# Design review: a nanobody against a Peptoniphilaceae bacteriocin immunity protein

The target was a bacteriocin immunity protein from Peptoniphilaceae.

Target sequence: MRKKEKQKYFMEKLHQIYNDKNLNLTETFRKKILDQYKELSNNKTNINYASYKLYPYLRDALYDNKDSELLGDFMKIILKYRWKAYFAMILPVSFK

Starting nanobody, numbered sequentially rather than by an antibody scheme: QVQLVESGGGMVQPGGSLRLSCAASGFTVGSRIMSWVRRAPGKGPEWVSTILPGSDDTSYADSVKGRFTISRDNAKNTLYLQMNSLKPEDTALYYCATLEEVGYKMILHWGQGTQVTVSS

Predicted starting complex, target first:
Amino acid sequence: MRKKEKQKYFMEKLHQIYNDKNLNLTETFRKKILDQYKELSNNKTNINYASYKLYPYLRDALYDNKDSELLGDFMKIILKYRWKAYFAMILPVSFK
Amino acid sequence: QVQLVESGGGMVQPGGSLRLSCAASGFTVGSRIMSWVRRAPGKGPEWVSTILPGSDDTSYADSVKGRFTISRDNAKNTLYLQMNSLKPEDTALYYCATLEEVGYKMILHWGQGTQVTVSS
């Protein structure tokens, strides 16, 4: 999947989570979702860093929404990308 | 306590092959993100490869893609790096690494490394 397609899919998931009326989301997590969506839209961040920043909030949201397939699926996406942000902060490495 | 012990390094001619091993203790290699990182003489660390838990999704640096293969054996709790078509620029100290989650942070654990030297 190309970089643009990965980002589009990631942003679509953010939109779905934000608008899901059955999810019990904190206002802090809702704000983080909007912030990352805006930064991605403006090319100020990438899905690796967005995944890194969203992970703590998504983990807590899963605890509050144990049966949510949408949040569970998004956690799989988050786990796929967040490690790259960590390596990029510590090592001289760029990820596609 | 997390421990990582690399082995399998050595001297090899260009075009040769080596298989590196990383024996892990204190955790299961299948439950964590496992990586290989290398440090060439006089240079900083360079990420080589990563394997994700559960899914066996793998990633490689462009410089090694198609030549190196990361894998794990959960029964032996061991991570591997198969290195084929070795080049002099692959000469480095190779480290096994894992990312540990502590609270909201990720901590990188490294072994002592195993030396790979590719020379005529």

Every structure and binding outcome here came from computation, and none was measured.

## E101->Q

Against the starting sequence, E101->Q likely lost on binding, by a wide margin. In the binder's CDR3, E101 had formed a salt bridge with target R82, and had both packed against and hydrogen-bonded to target Y55. The mutant could not be placed on the target with confidence. Glutamine keeps glutamate's shape without its charge, so the charge may have mattered in this particular version of the loop.

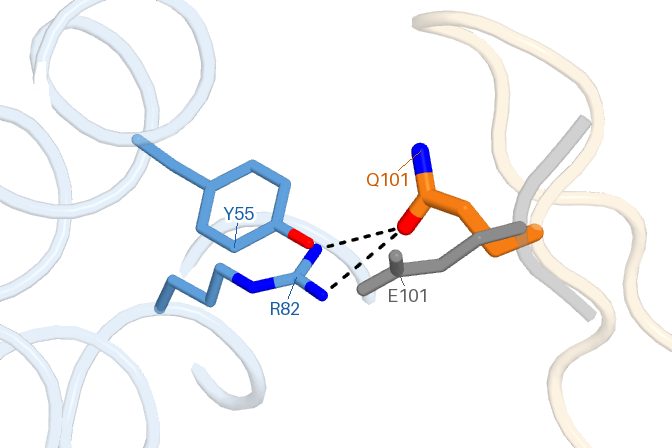
The E101->Q swap, with the old side chain in gray, the new one in orange, and target Y55 and R82 in blue. These views use one predicted model apiece and draw its polar contacts as dashes; the text follows the consensus of the predictions, so the two can differ.

## M106->T

In a word, the prediction for M106->T was worse, and greatly so. M106 in CDR3 had lain against target R82 and Y86, with a backbone hydrogen bond to Y86. No reliable pose emerged for the mutant. Threonine is short, polar and branched close to the backbone, and it probably could not reproduce the packing of a long, flexible methionine.

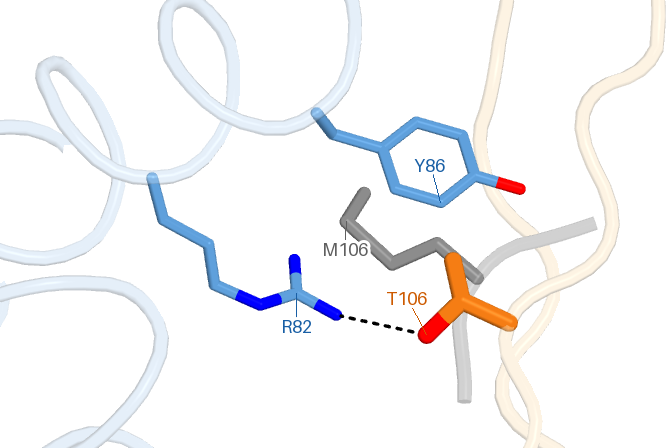
The M106->T swap beside target R82 and Y86.

## I33->Y

Following I33->Y, predicted binding to the target was enhanced. The CDR1 isoleucine had touched only target W83. Tyrosine kept that contact, reached target R82 and hydrogen-bonded to the backbone of target L79. Elsewhere, binder L108 picked up target I90, while binder Y104 lost its hydrogen bond to target D60.

The gain plausibly came from pairing a broad ring with a polar tip that could reach the target's main chain. This mutant became the parent sequence, the design on which further swaps were made.

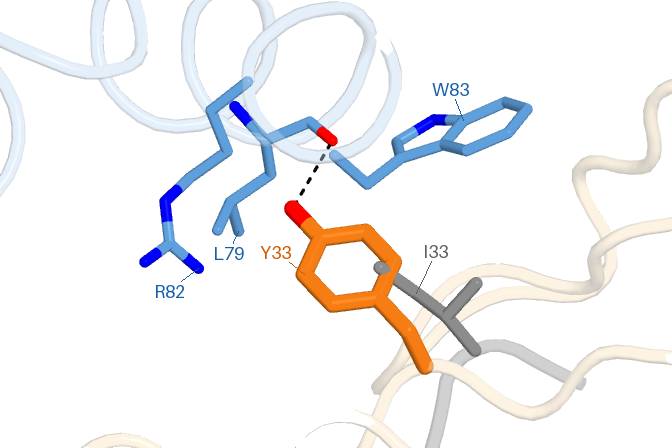
The I33->Y swap with target L79, R82 and W83.

## K105->E

K105->E was predicted to leave the binder about as potent at binding as the parent sequence. The CDR3 lysine only grazed target Y52, and glutamate did the same. That a full charge reversal mattered so little suggested that this side chain had no important electrostatic partner. The swap was not kept.

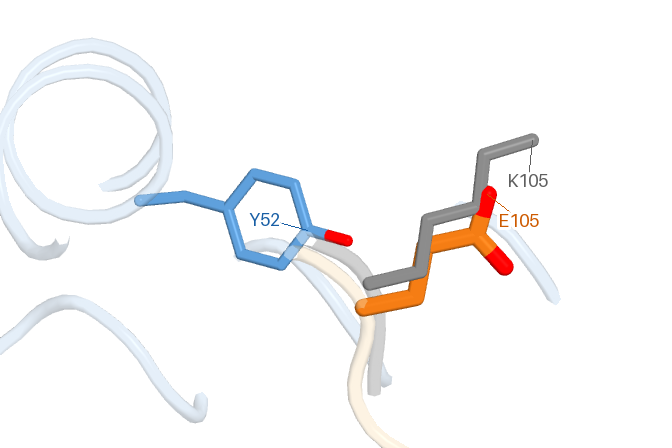
The K105->E swap near target Y52.

## T50->F

Introduced into the parent sequence, T50->F severely impaired modelled binding. T50 in CDR2 had rested against target W83, as had binder Y33, W47, L52, S59 and L99. The mutant had no trustworthy placement, so its contacts were unknown. A phenyl ring may simply have been too large for the crowded space around that tryptophan.

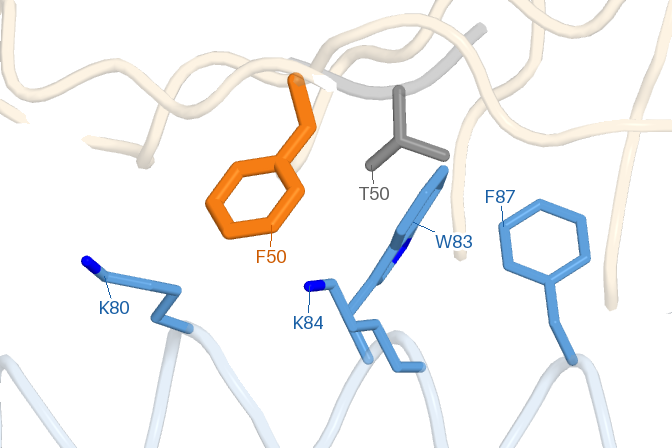
The T50->F swap with target K80, W83, K84 and F87.

## Y33->F

Set against the parent sequence, Y33->F was predicted to lose heavily on binding. Binder Y33 had packed against target R82 and W83 while hydrogen-bonding to the backbone of target L79, and the mutant gave no dependable complex. Phenylalanine lacks only the hydroxyl, which pointed to that hydrogen bond as a major part of tyrosine's value.

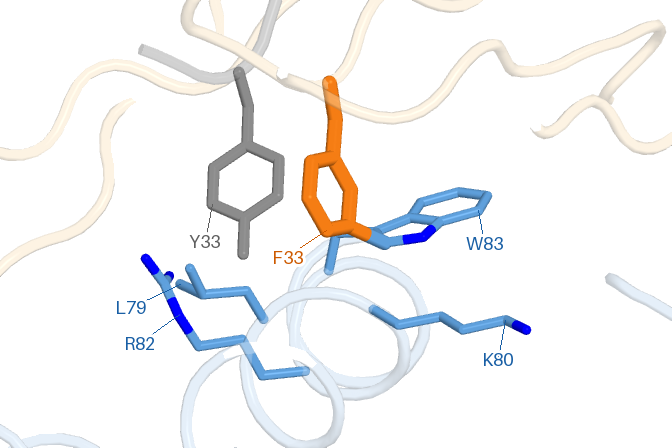
The Y33->F swap with target L79, K80, R82 and W83.

## Y33->W

The computed verdict on Y33->W was much worse. The binder could no longer be positioned with confidence, leaving nothing to compare with tyrosine's contacts at target L79, R82 and W83. Tryptophan can donate a hydrogen bond, but from a different point on a bulkier ring system. The site appeared to need tyrosine's particular geometry.

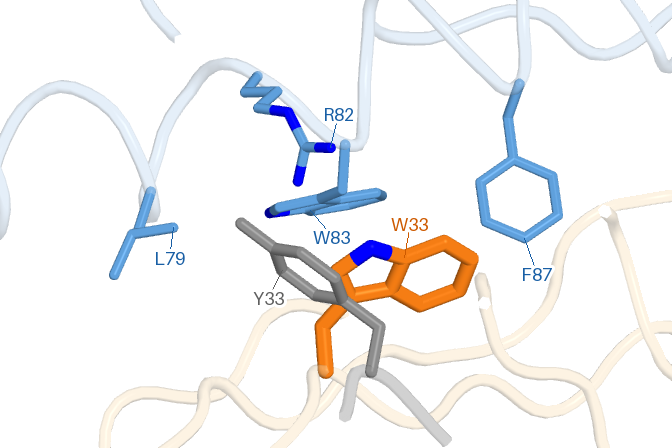
The Y33->W swap with target L79, R82, W83 and F87.

## S59->L

After S59->L, predicted binding was sharply reduced. The small CDR2 serine had sat against target W83, and no convincing pose was found with leucine in its place. Extra hydrophobic surface beside a tryptophan helps only if there is room for it. As at binder position 50, the likely reading was that there was little to spare.

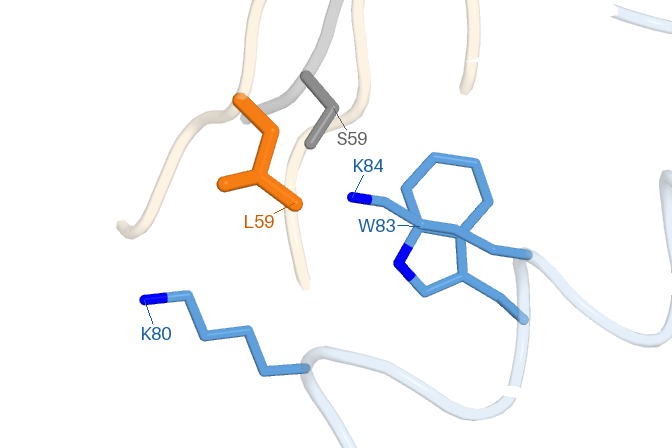
The S59->L swap with target K80, W83 and K84.

## K105->G

K105->G was predicted to make the binder more potent at binding than the parent sequence. The contacts did not explain this: position 105 stayed at the fringe of target Y52, and binder M106 lost its backbone hydrogen bond to target Y86.

Since glutamate had been neutral here, removing the positive charge was an unlikely cause. Glycine allows backbone angles that other residues disfavor, and it may have let CDR3 settle more comfortably. The swap joined Y33 in the parent sequence.

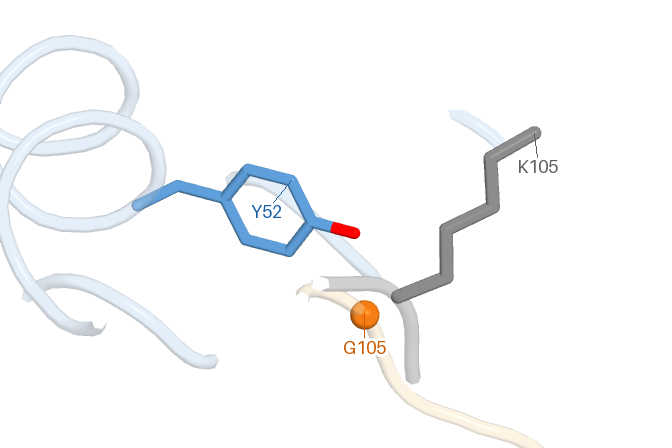
The K105->G swap near target Y52.

## E101->Q alongside Y33 and G105

Made in this parent sequence, E101->Q boosted computed binding. Binder E101 had by now been left with just its salt bridge to target R82. Glutamine held R82 through a hydrogen bond and also packed against target Y55. Binder Y33 gained packing with target R82 and binder Y104 with target Y57, while binder L108 let go of target I90.

The same swap had fared far worse in the starting sequence, so its effect depended on Y33, G105 or both. Perhaps the loop now sat where a neutral amide fitted better than a carboxylate. Q101 was carried forward.

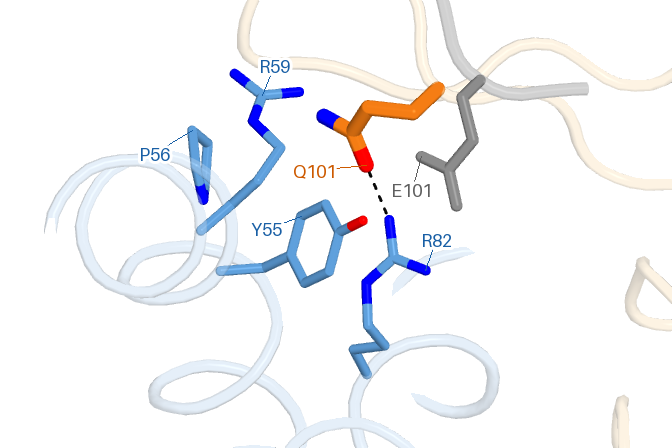
The E101->Q swap with target Y55, P56, R59 and R82.

## Y33->V

Compared with the parent sequence, Y33->V likely lost a great deal of binding. Valine still touched target W83, but it had neither tyrosine's packing against target R82 nor its hydrogen bond to the L79 backbone. Binder L52 also came away from target K80, and binder M106 lost a backbone hydrogen bond that it made to target Y52 in the parent sequence. These wider losses suggested that tyrosine helped seat the other loops as well.

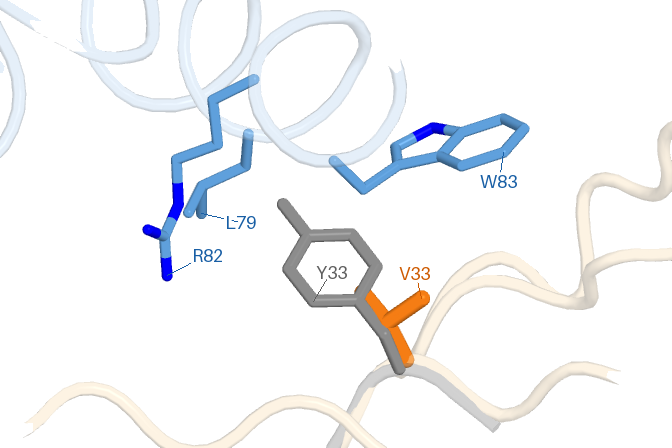
The Y33->V swap with target L79, R82 and W83.

## L99->Y

Put briefly, the prediction for L99->Y was far worse. L99 in CDR3 had nestled among target W83, Y86 and F87, and tyrosine touched the same residues. The losses lay further along the loop, where binder Y104 left target Y57 and binder M106 gave up its backbone hydrogen bond to target Y52. The larger, more polar side chain may have fitted this aromatic patch only by displacing the rest of CDR3.

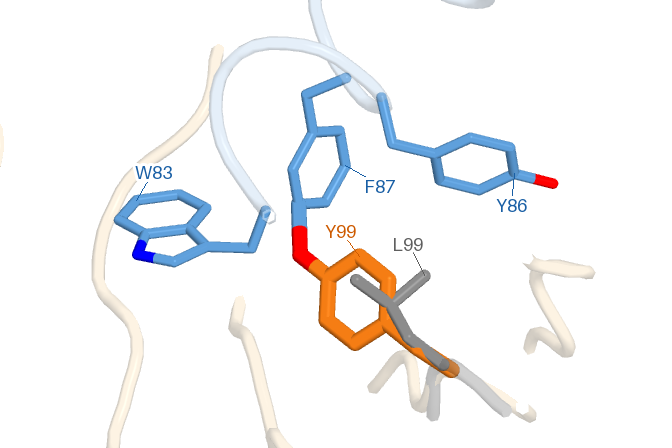
The L99->Y swap with target W83, Y86 and F87.

## Y33->I

Following Y33->I, a return to the starting residue, modelled binding was reduced. Isoleucine retained target W83 but gave up the contacts with target R82 and the L79 backbone, and binder L52 lost touch with target K80. The drop was smaller than with valine, possibly because isoleucine filled more of the space. Tyrosine's advantage had thus survived the changes in CDR3.

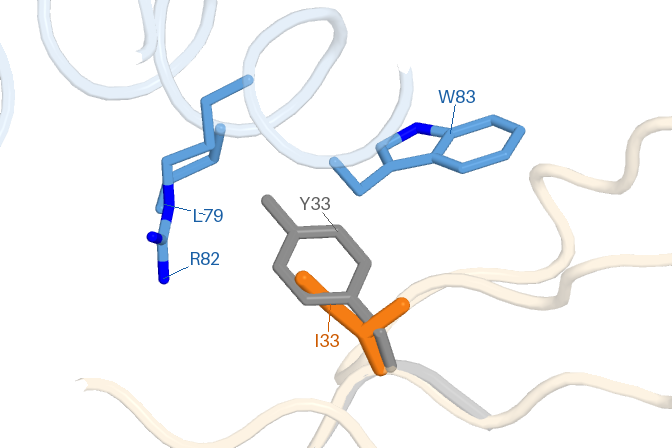
The Y33->I swap with target L79, R82 and W83.

## Y33->F alongside Q101 and G105

Y33->F was predicted to render the binder much less potent at binding than the parent sequence. Once again, no credible pose replaced the one in which tyrosine met target L79, R82 and W83. The revised CDR3 apparently could not make up for losing the hydroxyl and its bond to the target backbone.

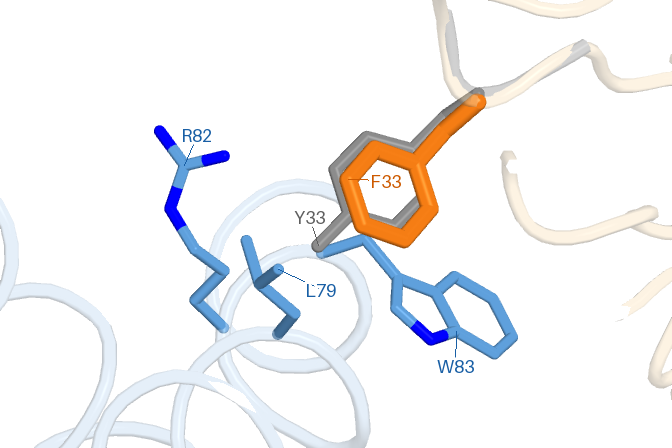
The Y33->F mutant laid onto the earlier design's pose, with target L79, R82 and W83.

## I107->V

Placed in the parent sequence, I107->V did not appreciably alter predicted binding. Both residues only skimmed target Y86 from CDR3, so trimming a methyl group probably removed little from the interface. Binder L52 lost its packing against target K80 at no evident cost, suggesting that this contact was a minor one. The parent sequence retained I107.

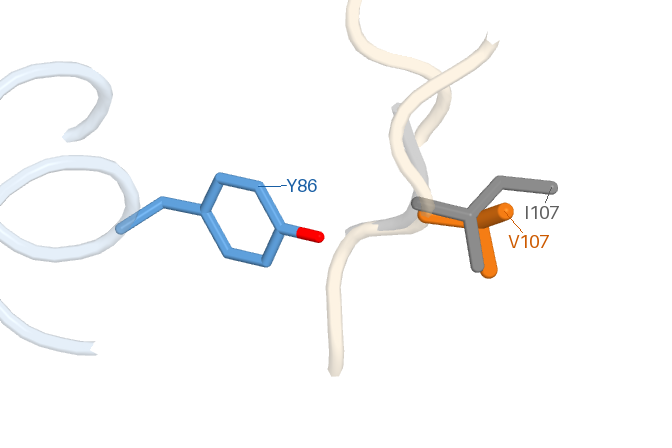
The I107->V swap near target Y86.

## Y104->V

Against the parent sequence, Y104->V likely tied on binding. The CDR3 tyrosine had packed against target P56 and Y57, whereas valine reached only P56. A small hydrophobic side chain against the proline seemed to suffice, with the ring's reach to Y57 adding little. Y104 stayed in place.

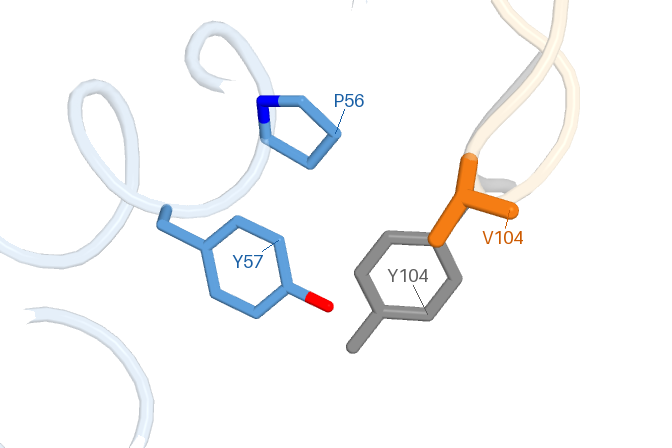
The Y104->V swap with target P56 and Y57.

## M106->I

In short, M106->I was computed to be much worse. Binder M106 had packed against target Y52, R82 and Y86, with a backbone hydrogen bond to Y52. Isoleucine still touched the tyrosines but lost both R82 and the hydrogen bond.

Hydrophobicity alone was evidently not enough. Isoleucine and threonine are both shorter than methionine and branched at the beta carbon, so reduced reach or a more constrained backbone could account for both results.

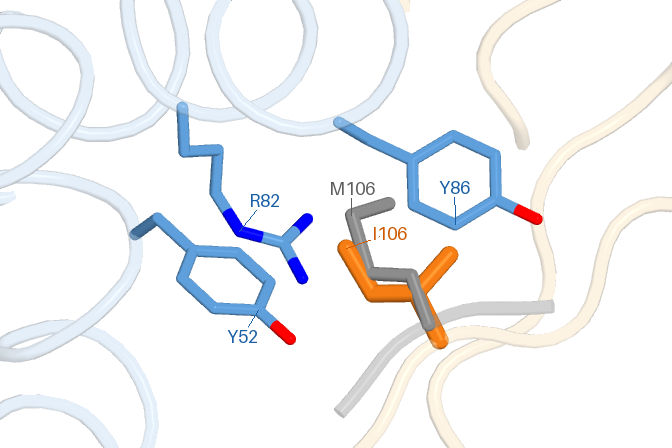
The M106->I swap with target Y52, R82 and Y86.

## D57->W

With D57->W, expected binding to the target fell steeply. D57 in CDR2 had made only glancing contact with target K80, which did little to explain why the mutant could not be placed reliably. The swap may have removed a longer-range attraction to the lysine, or added more bulk than the loop could accommodate.

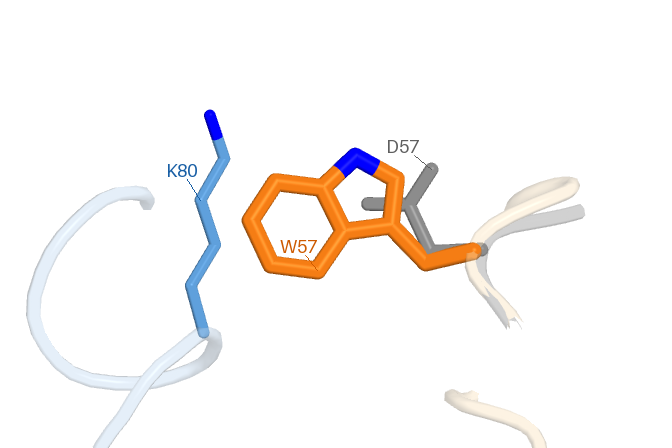
The D57->W mutant laid onto the earlier design's pose, near target K80.

## The final design: I33->Y, E101->Q and K105->G

The best design carried I33->Y, E101->Q and K105->G. It was predicted to bind far better than the starting nanobody, and its interface was modelled with confidence.

Final sequence: QVQLVESGGGMVQPGGSLRLSCAASGFTVGSRYMSWVRRAPGKGPEWVSTILPGSDDTSYADSVKGRFTISRDNAKNTLYLQMNSLKPEDTALYYCATLEQVGYGMILHWGQGTQVTVSS

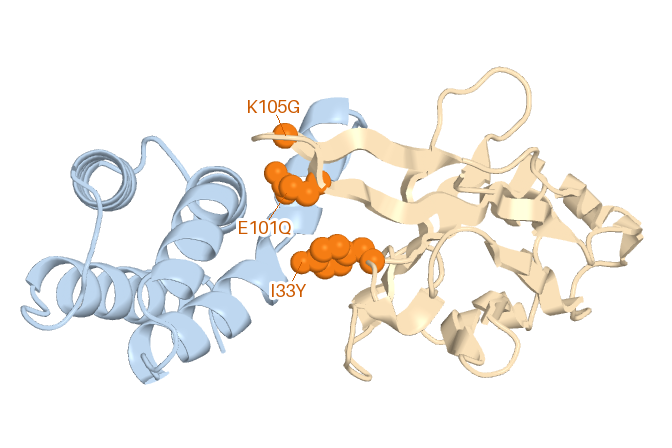
The whole final complex, with the target in pale blue, the binder in pale orange and the side chains that differ from the start as orange spheres.

## What this target wants from a binder

The predictions favored a close fit around target W83, Y86 and F87, together with contacts to neighboring R82. The clearest preference was for tyrosine at binder position 33, where it packed against R82 and W83 and hydrogen-bonded to the target backbone at L79. Phenylalanine, tryptophan, valine and isoleucine all fell short. Nearby, the predictions favored keeping binder T50 and S59 small and L99 aliphatic, since each enlargement around W83 was very costly. Tryptophan in place of the peripheral binder D57 was also a swap to avoid.

In CDR3, the predictions favored a long, unbranched methionine at 106, spanning target Y52, R82 and Y86, over beta-branched replacements. They preferred glycine at 105, and glutamine at 101 against target Y55 and R82 once Y33 and G105 were present. That reversal showed that a rejected swap could be worth retesting after its surroundings changed. Binder positions 104 and 107 each accepted valine with little predicted effect.

The rest of the modelled interface included binder S35 against target F87, L52 against target K80 and W83, and L108 against target Y86 and F87. From the framework, P45 met target L91, W47 met target W83, F87 and F95, and D62 formed a salt bridge with target K96. None of these binder residues was swapped, so the predictions left open whether other side chains would serve better.